Student: An aspartate on one of the target's helices sits in the middle of this site, with other acidic residues around it. The target is a ParB/Sulfiredoxin domain-containing protein from the TACK group, and the binder is a nanobody.

The target sequence is: MIVRPTTENLTTVRRLRSIEYRVFEDSDDIHDLINTEVRRELEADLESMGRDPRDDLLLNSLPKRKWRLEVVSINDVRLNPLILNSSDVKTGRKFAERLTERRLELRKALEARGVVIWPVVLLREDNLLVDGYCRHSTLQEMGIAETYAYVGTTIVR

The starting nanobody is: QVQLVESGGGSVQAGGSLRLSCAASGYTSNDYVVAWFRQAPGKGDERVAVIYTGSGYINYADSVKGRFTISQDNAKNTVYLQMNSLKPEDTALYYCASKDSKGPPGVYDNWGQGTQVTVSS

The two are predicted to dock like this:
Amino acid sequence: MIVRPTTENLTTVRRLRSIEYRVFEDSDDIHDLINTEVRRELEADLESMGRDPRDDLLLNSLPKRKWRLEVVSINDVRLNPLILNSSDVKTGRKFAERLTERRLELRKALEARGVVIWPVVLLREDNLLVDGYCRHSTLQEMGIAETYAYVGTTIVR
Amino acid sequence: QVQLVESGGGSVQAGGSLRLSCAASGYTSNDYVVAWFRQAPGKGDERVAVIYTGSGYINYADSVKGRFTISQDNAKNTVYLQMNSLKPEDTALYYCASKDSKGPPGVYDNWGQGTQVTVSS
Repeated sequence: MIVRPTTENLTTVRRLRSIEYRVFEDSDDIHDLINTEVRRELEADLESMGRDPRDDLLLNSLPKRKWRLEVVSINDVRLNPLILNSSDVKTGRKFAERLTERRLELRKALEARGVVIWPVVLLREDNLLVDGYCRHSTLQEMGIAETYAYVGTTIVR
Repeated sequence: QVQLVESGGGSVQAGGSLRLSCAASGYTSNDYVVAWFRQAPGKGDERVAVIYTGSGYINYADSVKGRFTISQDNAKNTVYLQMNSLKPEDTALYYCASKDSKGPPGVYDNWGQGTQVTVSS
């Protein structure tokens, strides 16, 4: 009998230093994750900033990339200041305030070794962070030098 | 509601070609994912090709790159797998699977019955 894949069967746990990561190993499963879960979160973020997801160049580039699991230096990751300085158009709440709250929570969980996290998401060309601001910021504050990341390379140049 | 019907399997000599079809019904848009899997006797499943029908993203397993080509005809909601330069190790039950773009990552929720491909030396 053929066993059909499930999400639990498609991920493994990897350890890098003291941090545990739940990862998809297969490039196509990573591509699917990027273009479903990550895309959905980015669409929500753009809408909260009053922007139309249909016009976003970054969002529209995600399906056209090949995605791989890699280890990257945390200090080489570029953050987008437009994201960091953004505010929710309905509530006025700043992204940086929400990030600070989430970061404190995550750090506590990581120091207690009570959580397994997902890799962050980057673009190859400029190491621009697509997803994982809380995870990146927290690891950086903890002095962690490297992390697992899904890194997307443009297929057509 | 979504149904997948494979066709095109059969027996060929090594070096030959076959074209498999995966006809999908029940999708209301052209934004879904289709993959071809194969299972050889005594082996686990291998995803040999995938196409994202909306974006046009395509990828292949290393074992078939350069020999297999996946394509789509959106007017017919059909995905094809052209298999050239077939080898005995390509002998397997081939089946297609699909998922809606909104489903869990990597989880295909519609599966065809499969079509047998046998490559003799």

Numbering runs sequentially along each chain, with no antibody scheme. How does the nanobody meet that aspartate?

Tutor: All structures here are modeled, and every verdict on binding is a prediction from them, not a measurement. The aspartate is the target's Asp32. From CDR2, the nanobody's Tyr52 packs against it and hydrogen-bonds to it. From CDR3, Lys99 forms a salt bridge with it and the Gly106 backbone adds a hydrogen bond. Nearby, framework Arg47 pairs with the target's Asp26, Asp28 and Asp29. Each mutant is built on and compared with the template, meaning the best design so far.

Student: What happens with aspartate in place of Tyr52 and alanine in place of Gly106?

Tutor: That is a large predicted loss. The mutant has no reliable pose, so its contacts are unknown. Both original residues bond to the target's Asp32, which might repel a new aspartate or leave little room for alanine's methyl group.

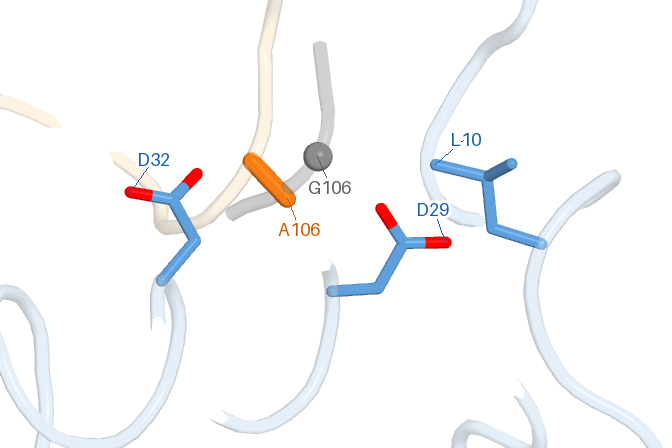
Alanine in place of Gly106, laid onto the template's pose near the target's Asp29 and Asp32, with the old side chain gray, the new one orange and target residues blue. These views use one predicted model apiece and draw its polar contacts as dashes; some don't hold up in repeat predictions, and the text doesn't count them.

Student: And phenylalanine in place of Tyr52, with methionine in place of Tyr57, also in CDR2?

Tutor: The calculation strongly disfavors them, and no dependable pose emerges. Phenylalanine lacks the hydroxyl that can bond to the target's Asp32, while methionine removes a ring lying against its His31 and Ile155. Either could matter.

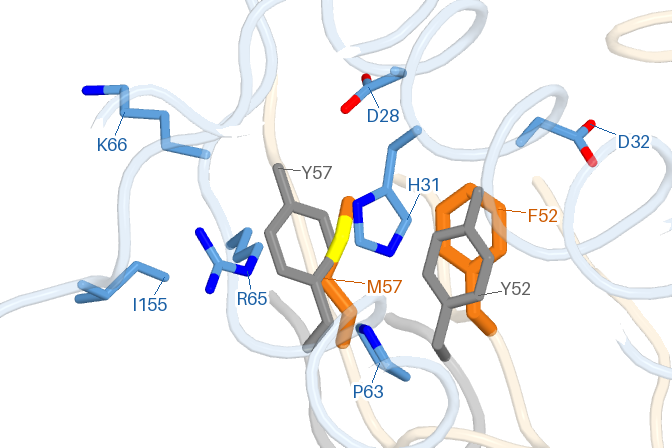
Phenylalanine in place of Tyr52 and methionine in place of Tyr57, near the target's His31, Asp32 and Ile155.

Student: In CDR3, what about isoleucine in place of both Pro104 and Pro105?

Tutor: Predicted affinity is lower, and the placement is uncertain. Pro104 only grazes the target, but Pro105 nestles against its Phe24, Leu33 and Glu37 and makes a backbone hydrogen bond to Thr7. The rigid prolines may hold the loop in a shape that fits there.

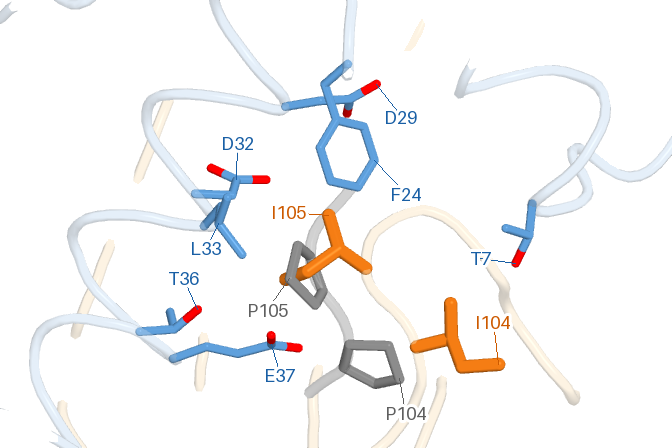
Isoleucine in place of Pro104 and Pro105, near the target's Thr7, Phe24, Leu33 and Glu37.

Student: How do threonine in place of Ser55 and phenylalanine in place of Tyr57 fare in CDR2?

Tutor: They are predicted to be deleterious, leaving no trustworthy pose. Ser55 lies against the target's Pro63, where threonine adds a methyl group, and position 57 loses its hydroxyl. The old contacts do not settle which matters.

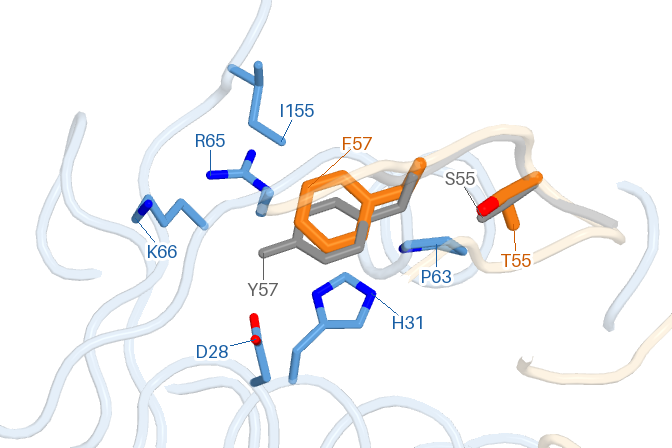
Threonine in place of Ser55 and phenylalanine in place of Tyr57, laid onto the template's pose near the target's His31, Pro63 and Ile155.

Student: Suppose we put arginine in place of Tyr52 and asparagine in place of Tyr57.

Tutor: The predicted effect is strongly negative, with no clear docking position. Arginine might seem suited to the target's Asp32, but both rings that cover His31 are gone. Charge apparently cannot make up for that packing.

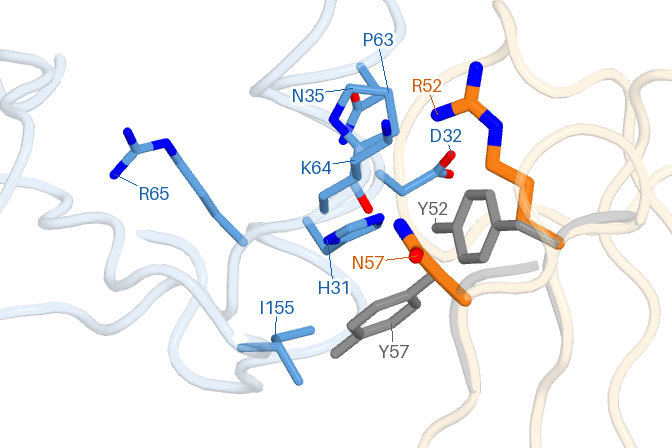
Arginine in place of Tyr52 and asparagine in place of Tyr57, laid onto the template's pose near the target's His31 and Asp32.

Student: What about tryptophan in place of both Tyr52 and Tyr57?

Tutor: That is a large predicted gain, and this mutant becomes the template. Trp52 gives up the hydrogen bonds to the target's Asp32 but packs on His31, Asp32 and now Asn35. Trp57 keeps His31 and loses Ile155. Elsewhere, the nanobody's Pro105 gains packing on Asp32, its Asn59 loses a hydrogen bond to Lys66, and its Trp111 leaves Pro5. Broader coverage of the helix plausibly outweighs the losses, though neither tryptophan can be credited alone.

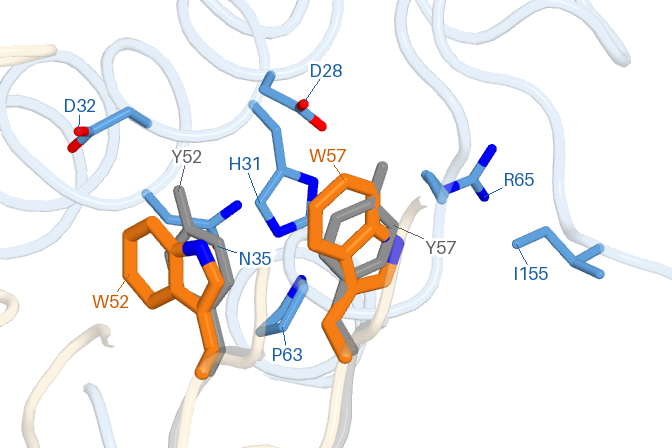
Tryptophan in place of Tyr52 and Tyr57, near the target's His31, Asp32 and Asn35.

Student: From there, what about methionine in place of Trp52, with arginine in place of Gly103 in CDR3?

Tutor: Predicted affinity is much lower, and the pose is unresolved. Methionine lacks the flat surface that Trp52 lays along the helix. Gly103 just brushes the target's Asp32 and Thr36, and arginine may be too bulky there.

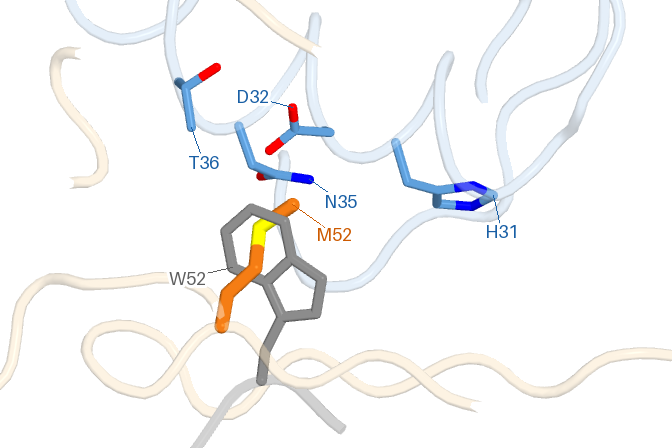
Methionine in place of Trp52, near the target's His31, Asp32 and Asn35.

Student: And arginine in place of Lys99, with tryptophan in place of Pro105?

Tutor: This pair is heavily disfavored by the calculation, with no credible pose. Arginine keeps the charge that pairs with the target's Asp32 but alters its geometry. Tryptophan may overfill the space that proline occupies by Phe24 and Leu33.

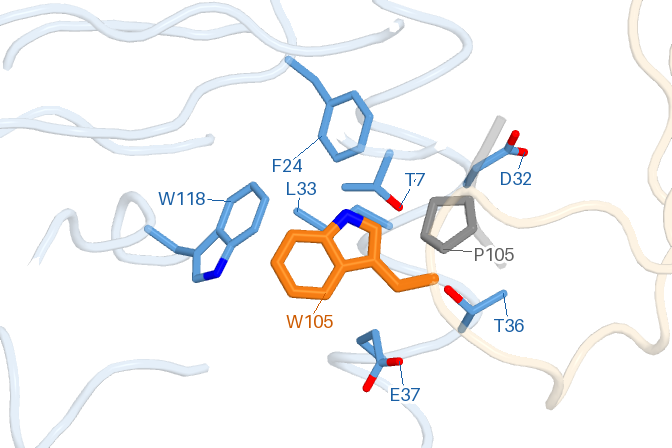
Tryptophan in place of Pro105, near the target's Phe24, Leu33 and Glu37.

Student: What comes of histidine in place of Lys99 and tyrosine in place of Pro104?

Tutor: A large predicted loss, without a settled binding position. Histidine is shorter than lysine and mostly uncharged, so it probably cannot keep the salt bridge to the target's Asp32. Tyrosine's share is unknown.

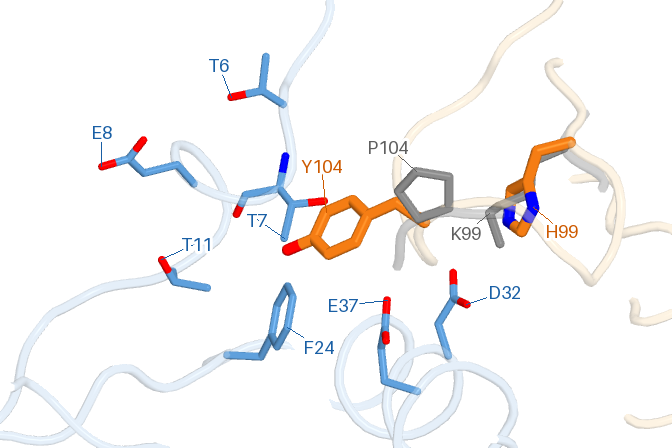
Histidine in place of Lys99 and tyrosine in place of Pro104, laid onto the template's pose near the target's Thr7 and Asp32.

Student: How about alanine in place of Val50 in CDR2, and serine in place of Pro104?

Tutor: They are predicted to be highly deleterious, and the docking is unreliable. Val50 only skims the target's Asp28, and Pro104 its Thr7 and Asp32, so direct contacts explain little. Valine might support neighboring side chains within the nanobody.

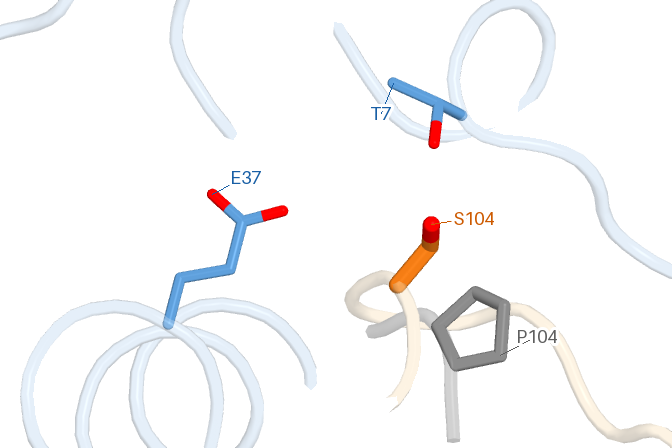
Serine in place of Pro104, near the target's Thr7 and Glu37.

Student: What about glutamine in place of Ser55, with methionine in place of Ser101 in CDR3?

Tutor: The predicted effect is sharply negative, with no firm pose. In this template, Ser55 only grazes the target's Pro63, and Ser101 its Asn35 and Thr36. Such light contacts leave the result unexplained.

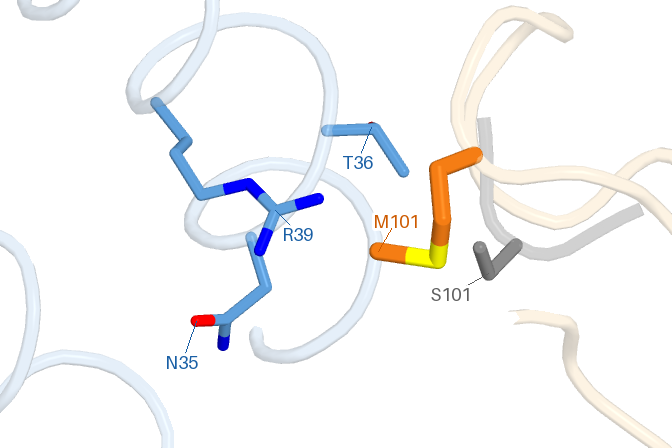
Methionine in place of Ser101, near the target's Asn35, Thr36 and Arg39.

Student: And arginine in place of Asn59 in CDR2, with asparagine in place of Gly103?

Tutor: Predicted affinity is far lower, and the mutant cannot be placed with confidence. Asn59 packs against the target's Asp28 and hydrogen-bonds to it, a fit that a longer residue may miss. Losing glycine could also strain CDR3.

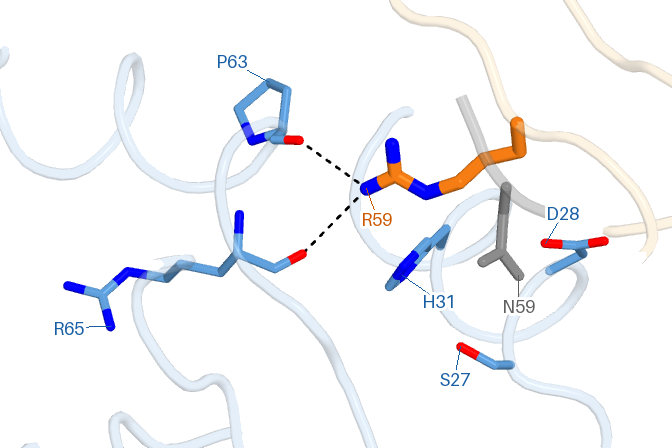
Arginine in place of Asn59, near the target's Asp28, His31 and Arg65.

Student: Suppose we use tryptophan in place of Lys99 and lysine in place of Gly106.

Tutor: The calculation strongly disfavors that and gives no convincing pose. Tryptophan cannot form the salt bridge to the target's Asp32. Lysine restores a positive charge nearby, but may crowd the spot where glycine's backbone bonds to that aspartate.

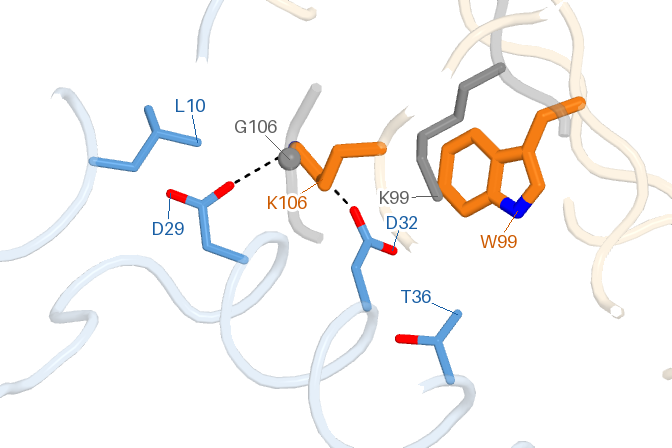
Tryptophan in place of Lys99 and lysine in place of Gly106, near the target's Asp29 and Asp32.

Student: What about alanine in place of Ser55 and proline in place of Ser101?

Tutor: The predicted loss is large, and the pose is in doubt. Neither serine has much contact with the target to lose. Proline could distort the CDR3 backbone, but that is only an inference.

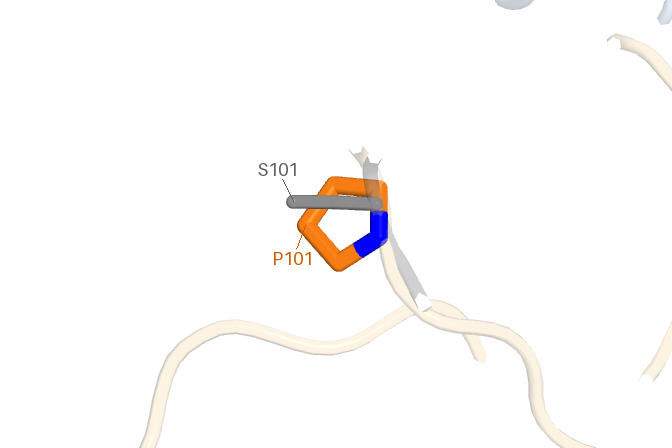
Proline in place of Ser101, with no target residue close enough to be drawn.

Student: In CDR2, how do phenylalanine in place of Trp57 and threonine in place of Ile58 fare?

Tutor: Their predicted effect is negative. Phe57 keeps the target's His31 and adds Lys64, Arg65 and Ile155, while position 58 makes no lasting contact before or after. However, the nanobody's Trp52 trades Asn35 for Asp28, and its Lys102 loses a backbone hydrogen bond to Arg40. Gains at one position seem to be outweighed by losses elsewhere.

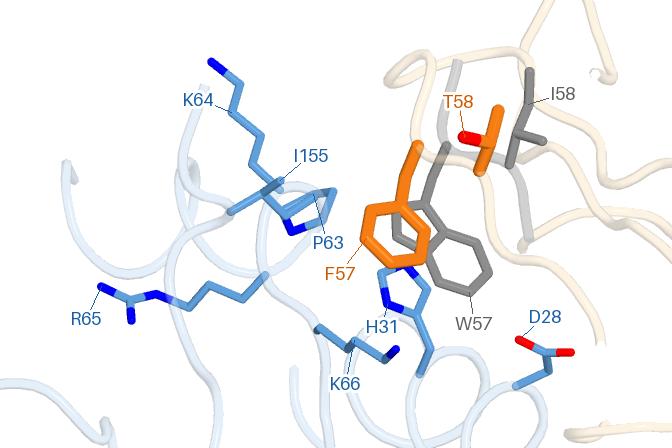
Phenylalanine in place of Trp57 and threonine in place of Ile58, near the target's His31, Lys64, Arg65 and Ile155.

Student: And aspartate in place of both Asn59 and Gly106?

Tutor: That is predicted to be deleterious. The nanobody adopts a different pose, in which Asp59 has no stable contact and Asp106 only brushes the target's Glu37. The original residues bond to the target's Asp28 and Asp32, so repulsion between like charges is a plausible cause.

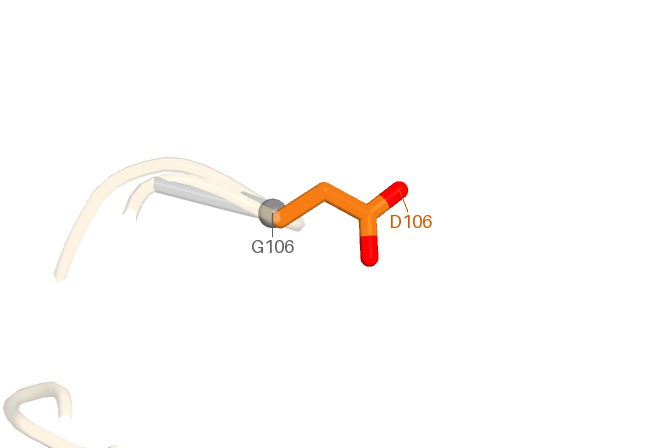
Aspartate in place of Gly106, with the template laid onto the new pose and no target residue close enough to be drawn.

Student: What about tyrosine in place of Trp52 and phenylalanine in place of Trp57?

Tutor: Predicted affinity is much lower, with no reliable pose. Both rings against the target's His31 shrink. Phe57 does hold a pose in the earlier mutant with Trp52, which hints that the larger ring at 52 matters, although that mutant also differs at 58.

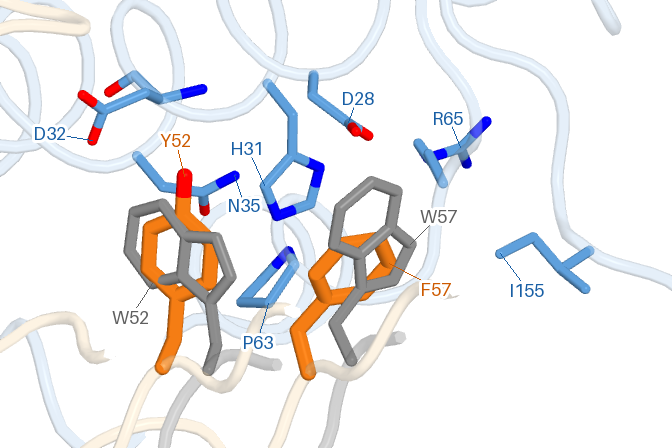
Tyrosine in place of Trp52 and phenylalanine in place of Trp57, near the target's His31, Asp32 and Asn35.

Student: And tyrosine in place of Trp57, with lysine in place of Pro104?

Tutor: This is favored by the calculation and becomes the template. Tyr57 keeps the target's His31, regains Ile155 and hydrogen-bonds to Asp28, while the nanobody's Asn59 recovers its bond to Lys66. Lys104, like the proline, only grazes Thr7 and Asp32. Its charge may suit this acidic surface, but the two changes cannot be separated.

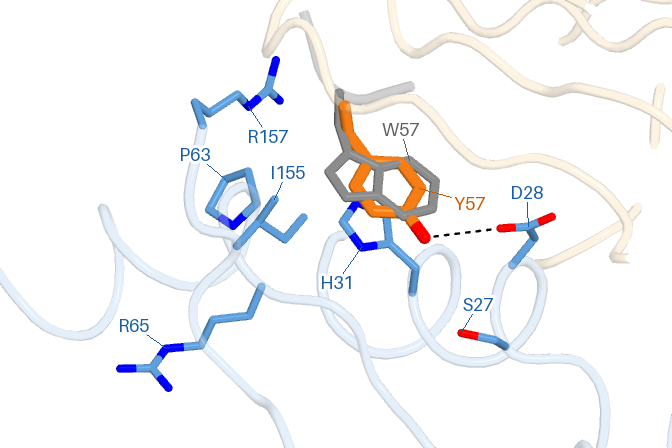
Tyrosine in place of Trp57, near the target's Asp28, His31 and Ile155.

Student: Which design is best overall?

Tutor: That last mutant, with a confidently modeled interface and much higher predicted affinity than the start. Its only net changes are tryptophan in place of Tyr52 and lysine in place of Pro104.

Its sequence is: QVQLVESGGGSVQAGGSLRLSCAASGYTSNDYVVAWFRQAPGKGDERVAVIWTGSGYINYADSVKGRFTISQDNAKNTVYLQMNSLKPEDTALYYCASKDSKGKPGVYDNWGQGTQVTVSS

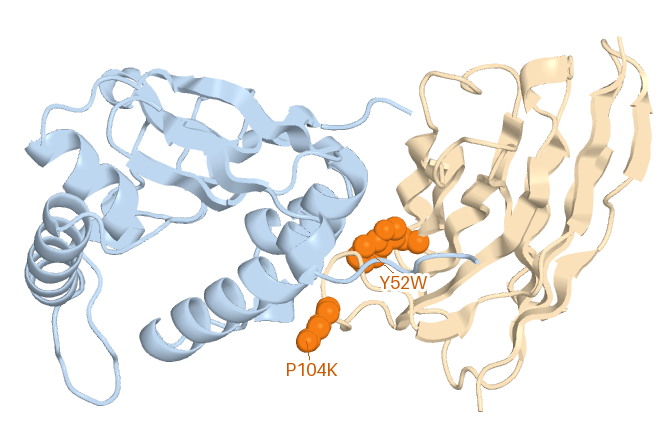
The whole final complex, with the target pale blue, the nanobody pale orange and side chains that differ from the start as orange spheres.

Student: So what does this target want from a binder?

Tutor: The predictions favor aromatic rings along its helix and positive or hydrogen-bonding partners for its aspartates. In CDR2, that means tryptophan at 52 across the target's His31, Asp32 and Asn35, with tyrosine at 57 and asparagine at 59 bonding to Asp28. In CDR3, it means lysine at 99 and glycine at 106 for Asp32, and compact proline at 105 against Phe24 and Leu33. Position 104 can take lysine.

The nanobody's Arg47 pairs with the acidic cluster, while its Tyr95, Val107 and Trp111 pack on the target's N-terminal stretch, though no mutant tests these.

The predictions disfavor acidic residues facing the aspartates, nonaromatic residues at 52 and 57, and replacements for Lys99, Pro105 or Gly106. Even lightly contacting positions are not safely interchangeable. Because every mutant carries paired changes, each single-position preference remains an inference.